The target is a helix-turn-helix transcriptional regulator from Sphingomonadales.

Target sequence: MNADWMRTIERAELREGGKLFLLWSDGTAAELEAPSAKGPVTLGEWGHSLEWADGTELGADSLWLETLTAIGRDDARQFLQWRLANGLSLARAADELGLSRRTVAYYSNGTRPVPKAILLACKGWDASHPKRKAA

Starting binder sequence: MEVSYEELKRRYRRHALRYLQRQIENFRRNNGGGEVSEEILEDYRADFEEDYPELVERHYRRYLRRRRRR

Backbone model:
């Protein structure tokens, strides 16, 4: 059971009511709010992005975060978003949180619930590691 | 069109590297668009190399099952 941080989109369809259906490489299916982009949507190369006729492009990584929210896995979304926002690899995040790399991988790919204590630890980490990002 | 196992592996590595690049770019944007430190880049690359061999095999097997080799 290894990390699967590399999810790709296998199918995307615009549906009635301004909805966007996504089928992911791991079999996850979700319906999101479609962006305001115009025209039909197509898959980018190997499912790394979605592209609209008006030139709008959304990356699979952003869509996965939205997918986690849509399927009720906000715990996994929070953890993954924390890790990505701070530039933390699986190994580095594991070291920083005192967890195994395998456990961090399970939290990041959504296959294991993320305990509240871990989410609080992520927030504590942020407090002691000010981001370099400027507003 | 028919794609050999070796050719599919090479294509999959390219798209996997593109996914890695997209993760790094997303981090850059969230940090004001500045240069990403070499330490962070090396960490991301190490993660990729750790997981890539198994991911390639799993992806290829899934691809074969779903496409039925047209």
């Amino acid at each position: 059971m290894n990390a699967d941080w590399m999810r790709t989109i296998e199918r995307a369809e615009l549906r009635e009511g301004g909805k966007l259906f996504l089928l992911w490489s791991d079999g996850t299916a979700a319906e999101l709010e479609a962006p305001s982009a115009k025209g039909p949507v197509t898959l980018g190369e190997w499912g790394h992005s979605l592209e609209w006729a008006d030139g709008t492009e959304l990356g699979a990584d952003s869509l996965w975060l939205e997918t986690l929210t849509a399927i009720g896995r906000d715990d996994a979304r929070q953890f993954l978003q924390w890790r990505l926002a701070n530039g933390l690899s699986l190994a580095r995040a594991a070291d920083e949180l005192g967890l195994s790399r395998r456990t961090v991988a399970y939290y990041s790919n959504g296959t294991r619930p993320v305990p509240k204590a871990i989410l609080l630890a992520c927030k504590g980490w942020d407090a002691s590691h000010p981001k370099r990002k400027a507003a | 069109m028919e794609v050999s196992y070796e050719e599919l592996k090479r294509r999959y590595r390219r798209h996997a590297l593109r996914y890695l690049q997209r993760q790094i770019e997303n981090f850059r944007r969230n940090n004001g668009g500045g240069e990403v430190s070499e330490e962070i880049l090396e960490d991301y690359r190490a993660d990729f190399e750790e997981d890539y061999p198994e991911l390639v095999e799993r992806h290829y097997r899934r691809y074969l099952r779903r496409r039925r080799r047209r």

Every structure and binding effect described here is a computed prediction, not a measurement.

In the binder's second helix, Asp47 forms a salt bridge with the target's Arg101 and hydrogen bonds with the backbone of Leu90 and Ala91, while Glu50 rests against Arg101. Does replacing aspartate 47 with glutamate and glutamate 50 with alanine damage binding? It doesn't; predicted binding is stable, and neither replacement is kept. Ala50 makes no lasting contact, but Glu47 retains the salt bridge and the Leu90 bond, which may be enough.

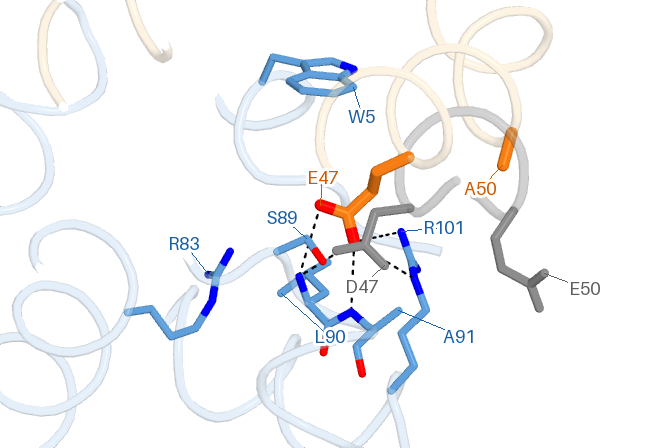
Aspartate 47 to glutamate and glutamate 50 to alanine, with old side chains gray, new ones orange, and target residues including Leu90 and Arg101 blue. Each close-up shows one of several predicted models, with close polar atoms joined by dashes; the discussion ignores those that don't recur across predictions.

Arg58, in the binder's second helix, pairs with the target's Asp4. Does changing arginine 58 to lysine improve or worsen binding? It improves predicted binding, and this becomes the best design so far. Lysine makes the same salt bridge, so the contacts do not explain the gain.

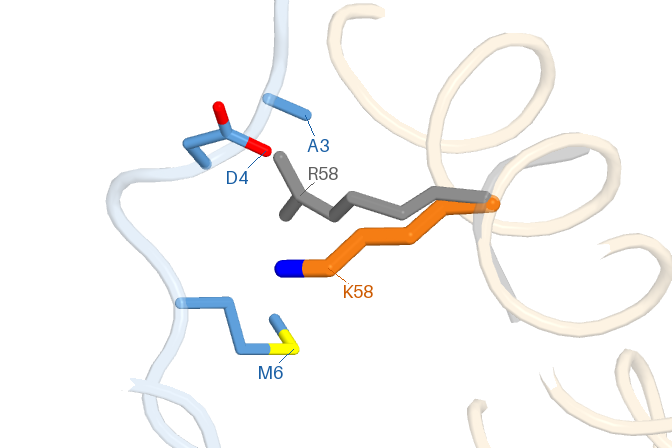
Arginine 58 to lysine by the target's Ala3, Asp4 and Met6, with the old binder laid onto the new pose.

Further back along that helix, Asp43 forms a salt bridge with the target's Arg92, while the binder's Tyr63 has no regular partner. Should we expect a boost from aspartate 43 to glutamate with tyrosine 63 to phenylalanine? No, expect a decline, and both are dropped. The complex cannot be modelled reliably. A longer acid might fit Arg92 poorly, but either replacement could be responsible.

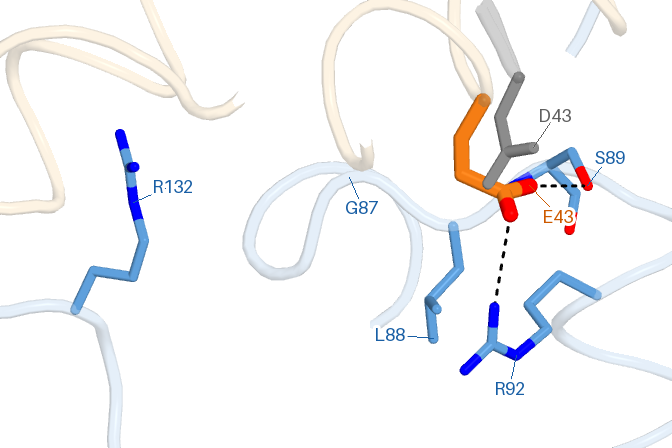
Aspartate 43 to glutamate, with the target's Ser89 and Arg92.

Phe27, in the binder's first helix, lies against the target's Ala85, Asn86, Gly87 and Arg132. Is the interaction likely to be reinforced by changing phenylalanine 27 to histidine? No, it is predicted to weaken, so phenylalanine stays. No dependable arrangement emerges; perhaps the smaller, more polar ring cannot cover this patch unaided.

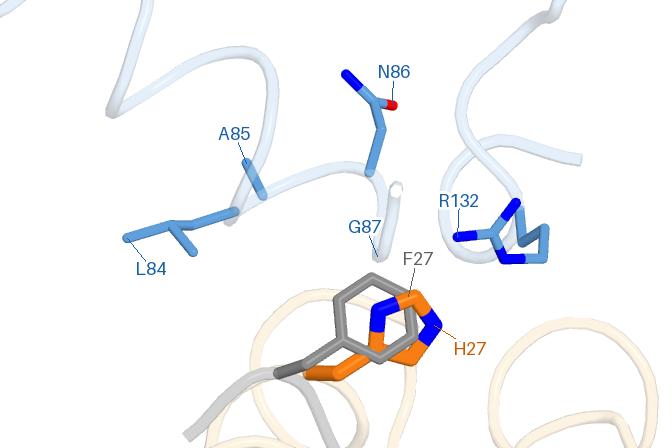
Phenylalanine 27 to histidine, with the target's Ala85, Asn86 and Gly87.

Beside the binder's Phe27, Arg28 makes no lasting target contact. Can phenylalanine 27 to histidine, combined with arginine 28 to tyrosine, out-bind the best design so far? Yes, it is predicted to, and both are carried forward. Tyr28 covers the target's Asn86 and Gly87, while His27 meets Leu84 and hydrogen bonds to Asp61, as the binder's Tyr19 now does too. Since histidine alone did worse, tyrosine probably fills the vacated patch, though it is never tested separately.

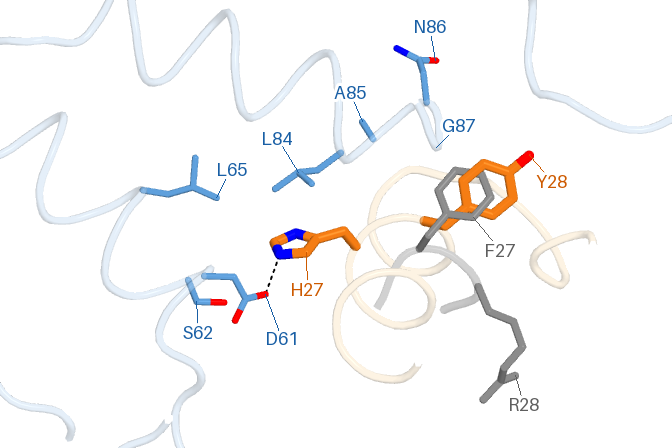
Phenylalanine 27 to histidine and arginine 28 to tyrosine, with the target's Asp61, Leu84, Asn86 and Gly87.

Ala16, in the binder's first helix, touches the target's Met6. True or false: changing alanine 16 to leucine leaves binding about equal? True, as modelled, and alanine stays. Leucine contacts the target's Trp5 instead, while the binder's Tyr12 and Tyr19 lose hydrogen bonds and His15 gains one. The exchanges may balance.

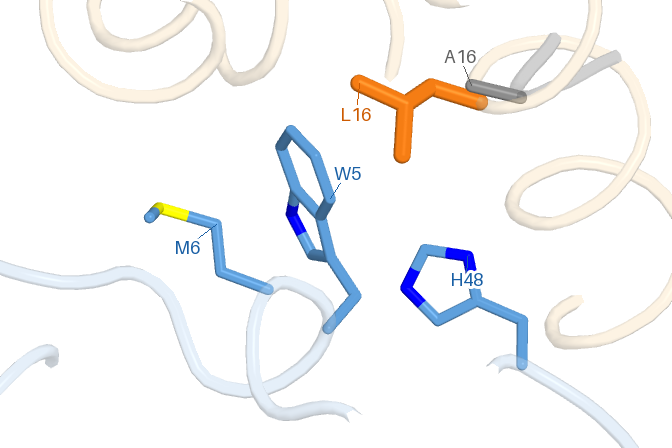
Alanine 16 to leucine, with the target's Trp5, Met6 and His48.

The binder's Leu55, in the second helix, only grazes the target's Met6. Does changing leucine 55 to isoleucine harm binding? It doesn't; predicted binding holds steady, and the replacement is set aside. Isoleucine sits more firmly against Met6, apparently too small a difference to matter.

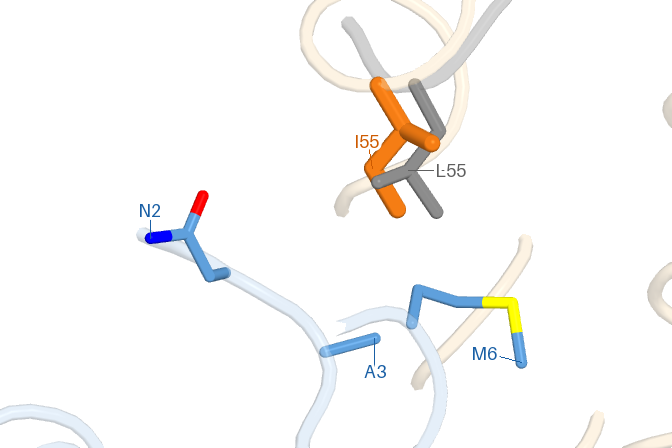
Leucine 55 to isoleucine, with the target's Ala3 and Met6.

In the binder's first helix, Gln23 rests against the target's Asp61. Does changing glutamine 23 to tyrosine help or hurt binding? Neither; the prediction is neutral, and glutamine stays. The ring reaches the target's Leu84 as well, but lost hydrogen bonds to His48 may offset that.

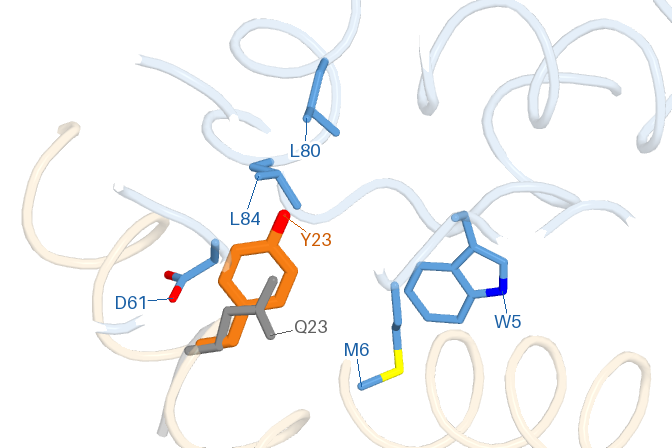
Glutamine 23 to tyrosine, with the target's Asp61 and Leu84.

While Gln23 touches the target's Asp61, Tyr44 in the binder's second helix lies against Trp5 and Gly87 through Ser89, hydrogen bonding to the Leu88 backbone. Should glutamine 23 to glutamate with tyrosine 44 to phenylalanine boost binding? No, expect no change, and the pair is not adopted. Phe44 keeps the ring contacts without the hydrogen bond, and Glu23 puts a negative charge beside Asp61. One effect could be masking another.

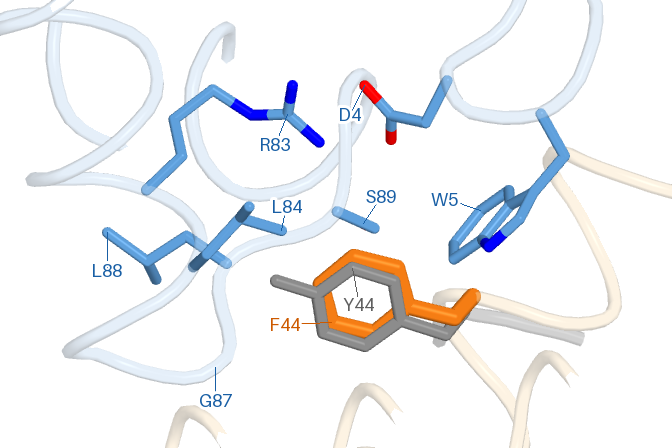
Tyrosine 44 to phenylalanine, with the target's Trp5, Gly87, Leu88 and Ser89.

The binder's Leu55 still just brushes the target's Met6. Is the interaction likely to be strengthened by changing leucine 55 to phenylalanine? No, it is predicted to stay as it is, and leucine remains. The ring reaches the target's Trp5, Met6 and Thr8, but the binder's Tyr19 loses hydrogen bonds. Added nonpolar contact here seems to bring no net benefit.

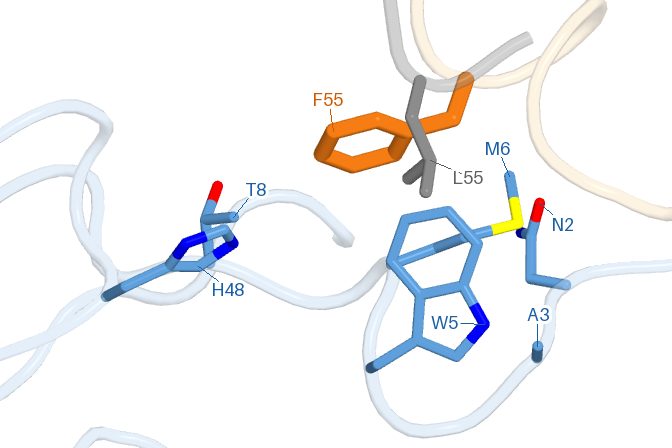
Leucine 55 to phenylalanine, with the target's Trp5, Met6 and Thr8.

The binder's Asp47 touches the target's Trp5 and Ser89, bonds to the backbone of Leu90 and Ala91, and pairs with Arg101. Can changing aspartate 47 to asparagine beat the best design so far? No, it falls far short in predicted binding and is discarded, with no trustworthy placement on the target. Asparagine has a similar shape but no charge, and glutamate was tolerated in the first step. Charge probably matters most, suiting both the arginine and the backbone NH groups at the start of a target helix.

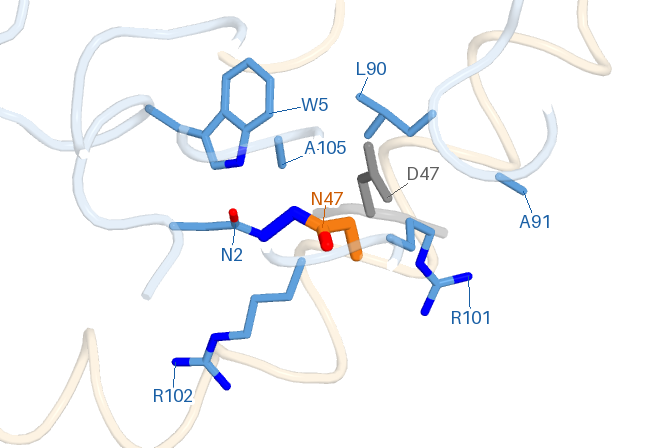
Aspartate 47 to asparagine, with the target's Leu90, Ala91 and Arg101.

Arg22, in the binder's first helix, forms a salt bridge with Glu57 on a target strand. True or false: binding is about the same after changing arginine 22 to lysine? True, according to the prediction, and arginine stays. Lysine preserves the bridge, suggesting that either positive side chain serves.

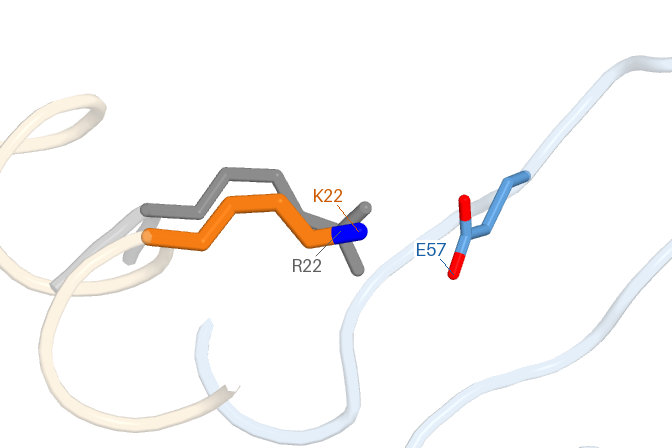
Arginine 22 to lysine, with the target's Glu57.

By now the binder's Lys58 only skims the target's Ser25. Does changing lysine 58 to arginine, undoing the earlier replacement, damage binding? It doesn't; predicted binding is stable, and lysine is retained. Arginine makes only faint contact with the target's Asp4, Met6 and Ser25. Lysine's earlier advantage seems to depend on the surrounding design.

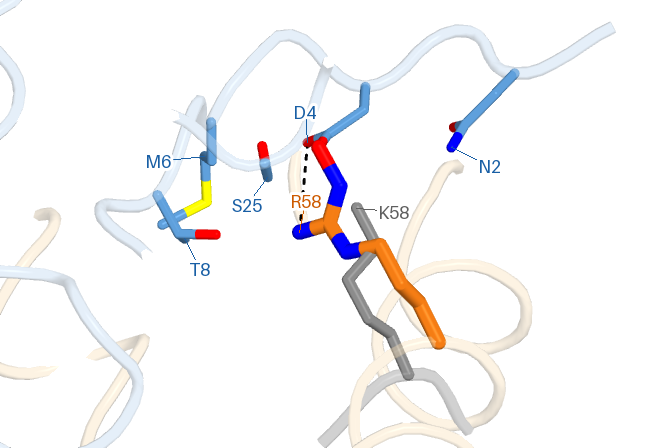
Lysine 58 to arginine, with the target's Asp4, Met6 and Ser25.

The binder's Tyr44 covers the target's Trp5 and the Gly87 to Ser89 loop, and its Asp51 pairs with Arg101. Does tyrosine 44 to glutamine with aspartate 51 to tyrosine improve or worsen binding? It worsens predicted binding, so both are dropped. Gln44 makes just a hydrogen bond to the Gly87 backbone, and Tyr51 trades the salt bridge for contact with Trp5 and Leu90. Losing the ring, the charge or both could be the cause.

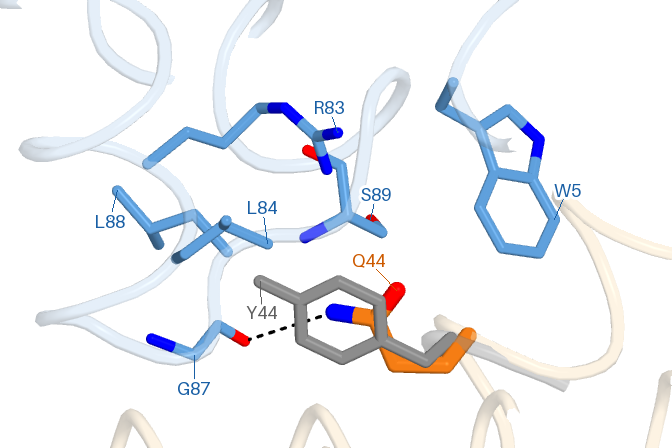
Tyrosine 44 to glutamine, with the target's Trp5, Gly87, Leu88 and Ser89.

Arg66, late in the binder's second helix, has no consistent target partner. Should we expect a boost from arginine 66 to glutamine? No, expect no change, and arginine stays. Glutamine finds no partner either, as fits a position outside the interface.

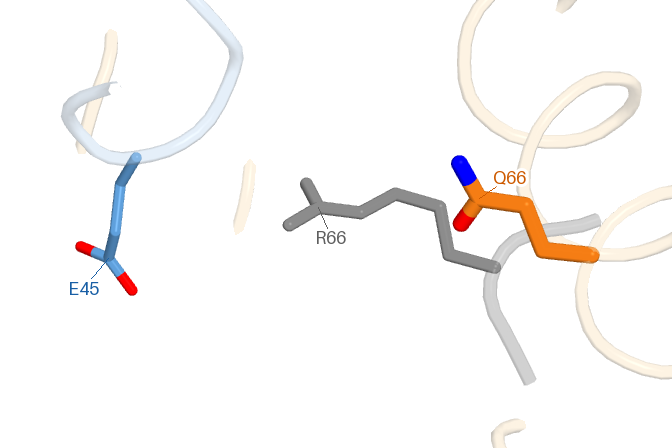
Arginine 66 to glutamine, with the target's Glu45.

The binder's Tyr44 still lies against the target's Trp5 and Gly87 through Ser89, bonded to the Leu88 backbone. Is the interaction likely to be reinforced by tyrosine 44 to phenylalanine alone? Yes, reinforcement is predicted, and this becomes the best design so far. The ring loses the hydrogen bond but adds the target's Leu84, and the binder's Gln23 and Ile24 now reach Trp5. This site seems to prefer a nonpolar ring. The earlier tie also suggests that Glu23 cancelled this gain, plausibly by repelling Asp61.

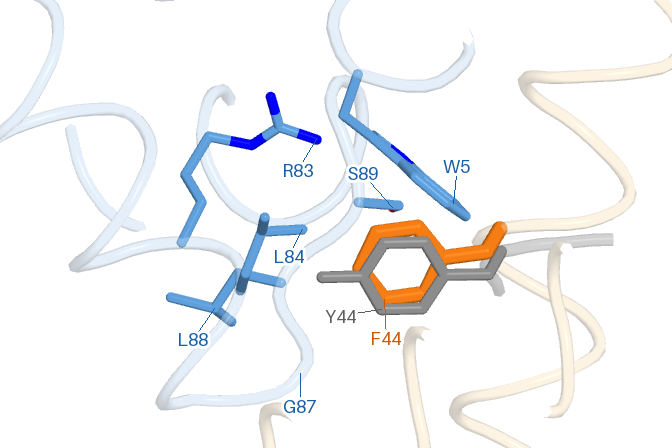
Tyrosine 44 to phenylalanine, with the target's Trp5, Leu84, Gly87 and Leu88.

Leu8, early in the binder's first helix, rests on the target's Trp46. Can changing leucine 8 to phenylalanine out-bind the best design so far? No, it is predicted to fall short, and leucine stays. The ring still meets Trp46, but the binder's Leu20 leaves Met6 and Gln23 loses a hydrogen bond to Asp61. The extra bulk may nudge the helix out of place.

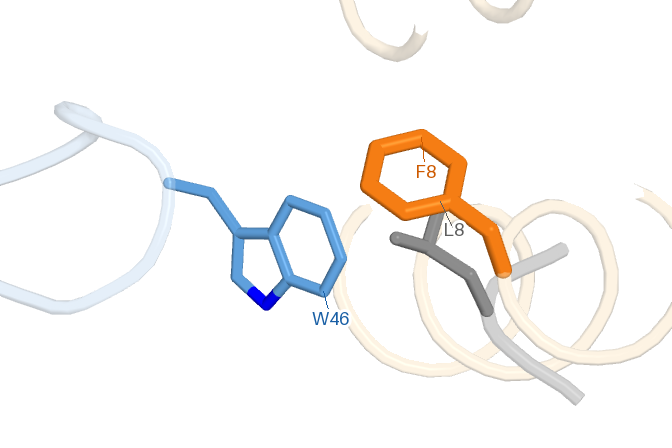
Leucine 8 to phenylalanine, with the target's Trp46.

Gly33, in the loop between the binder's helices, has only fleeting contact with the target's Lys131. True or false: changing glycine 33 to asparagine leaves binding about equal? False; the variant is predicted to bind better and is carried forward. Asn33 hydrogen bonds to the backbone of the target's Ala85, probably anchoring the loop as glycine, with no side chain, could not.

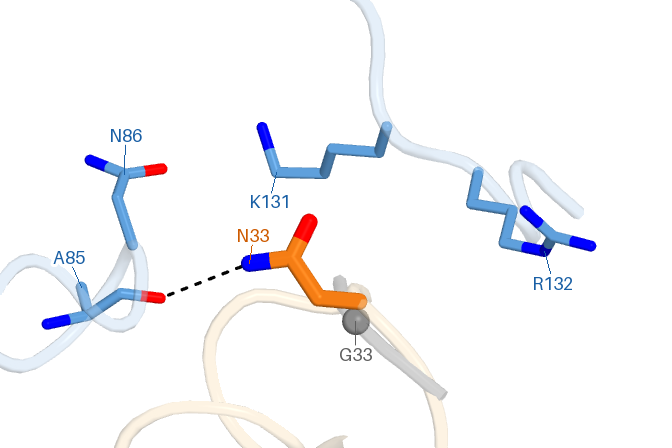
Glycine 33 to asparagine, with the target's Ala85, Asn86 and Lys131.

In the binder's first helix, Tyr12 lies against the target's Trp46 and His48, and Arg22 pairs with Glu57. Does tyrosine 12 to valine with arginine 22 to lysine damage binding? It does; predicted binding suffers greatly, and both are rejected. Lys22 keeps the salt bridge, but Val12 no longer reaches His48, and the binder's Tyr19 and Gln23 lose contacts too. Lysine alone was neutral in an earlier design, so losing the aromatic ring is the likelier cause.

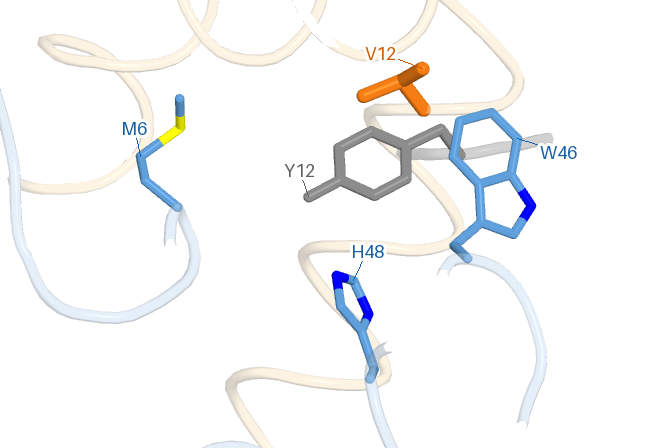
Tyrosine 12 to valine, with the target's Met6, Trp46 and His48.

The best design overall carries arginine 58 to lysine, phenylalanine 27 to histidine, arginine 28 to tyrosine, tyrosine 44 to phenylalanine and glycine 33 to asparagine. It is confidently modelled and predicted to bind far better than the starting binder.

Final binder sequence: MEVSYEELKRRYRRHALRYLQRQIENHYRNNGNGEVSEEILEDFRADFEEDYPELVEKHYRRYLRRRRRR

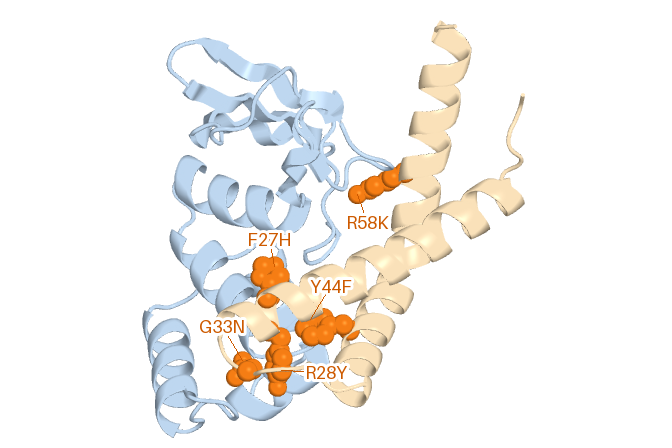
The whole final complex, target pale blue and binder pale orange, with side chains that differ from the start as orange spheres.

Against this target, the predictions favor an acid at binder position 47, facing the target's Arg101 and the Leu90 backbone, with Asp43 and Glu39 paired to Arg92. They favor covering the target's Leu84 to Ser89 stretch with Phe44 and with His27 and Tyr28 together, while Asn33 bonds to the Ala85 backbone.

Along the binder's first helix, they favor Leu8 and an aromatic residue at 12 against the target's Trp46, with the ring also reaching His48. Tyr19 and Leu20 cover the target's Trp5 and Met6, hydrogen bonding side chains at 19, 23 and 27 surround Asp61, and either positive residue at 22 meets Glu57. Binder positions 16, 55 and 66 look tolerant of the replacements tried.

The predictions argue against removing the charge at 47, enlarging Leu8, or introducing His27 without Tyr28. Less certainly, because these came in paired replacements, they discourage giving up the rings at 12 and 44 or placing an acid at 23 beside the target's Asp61.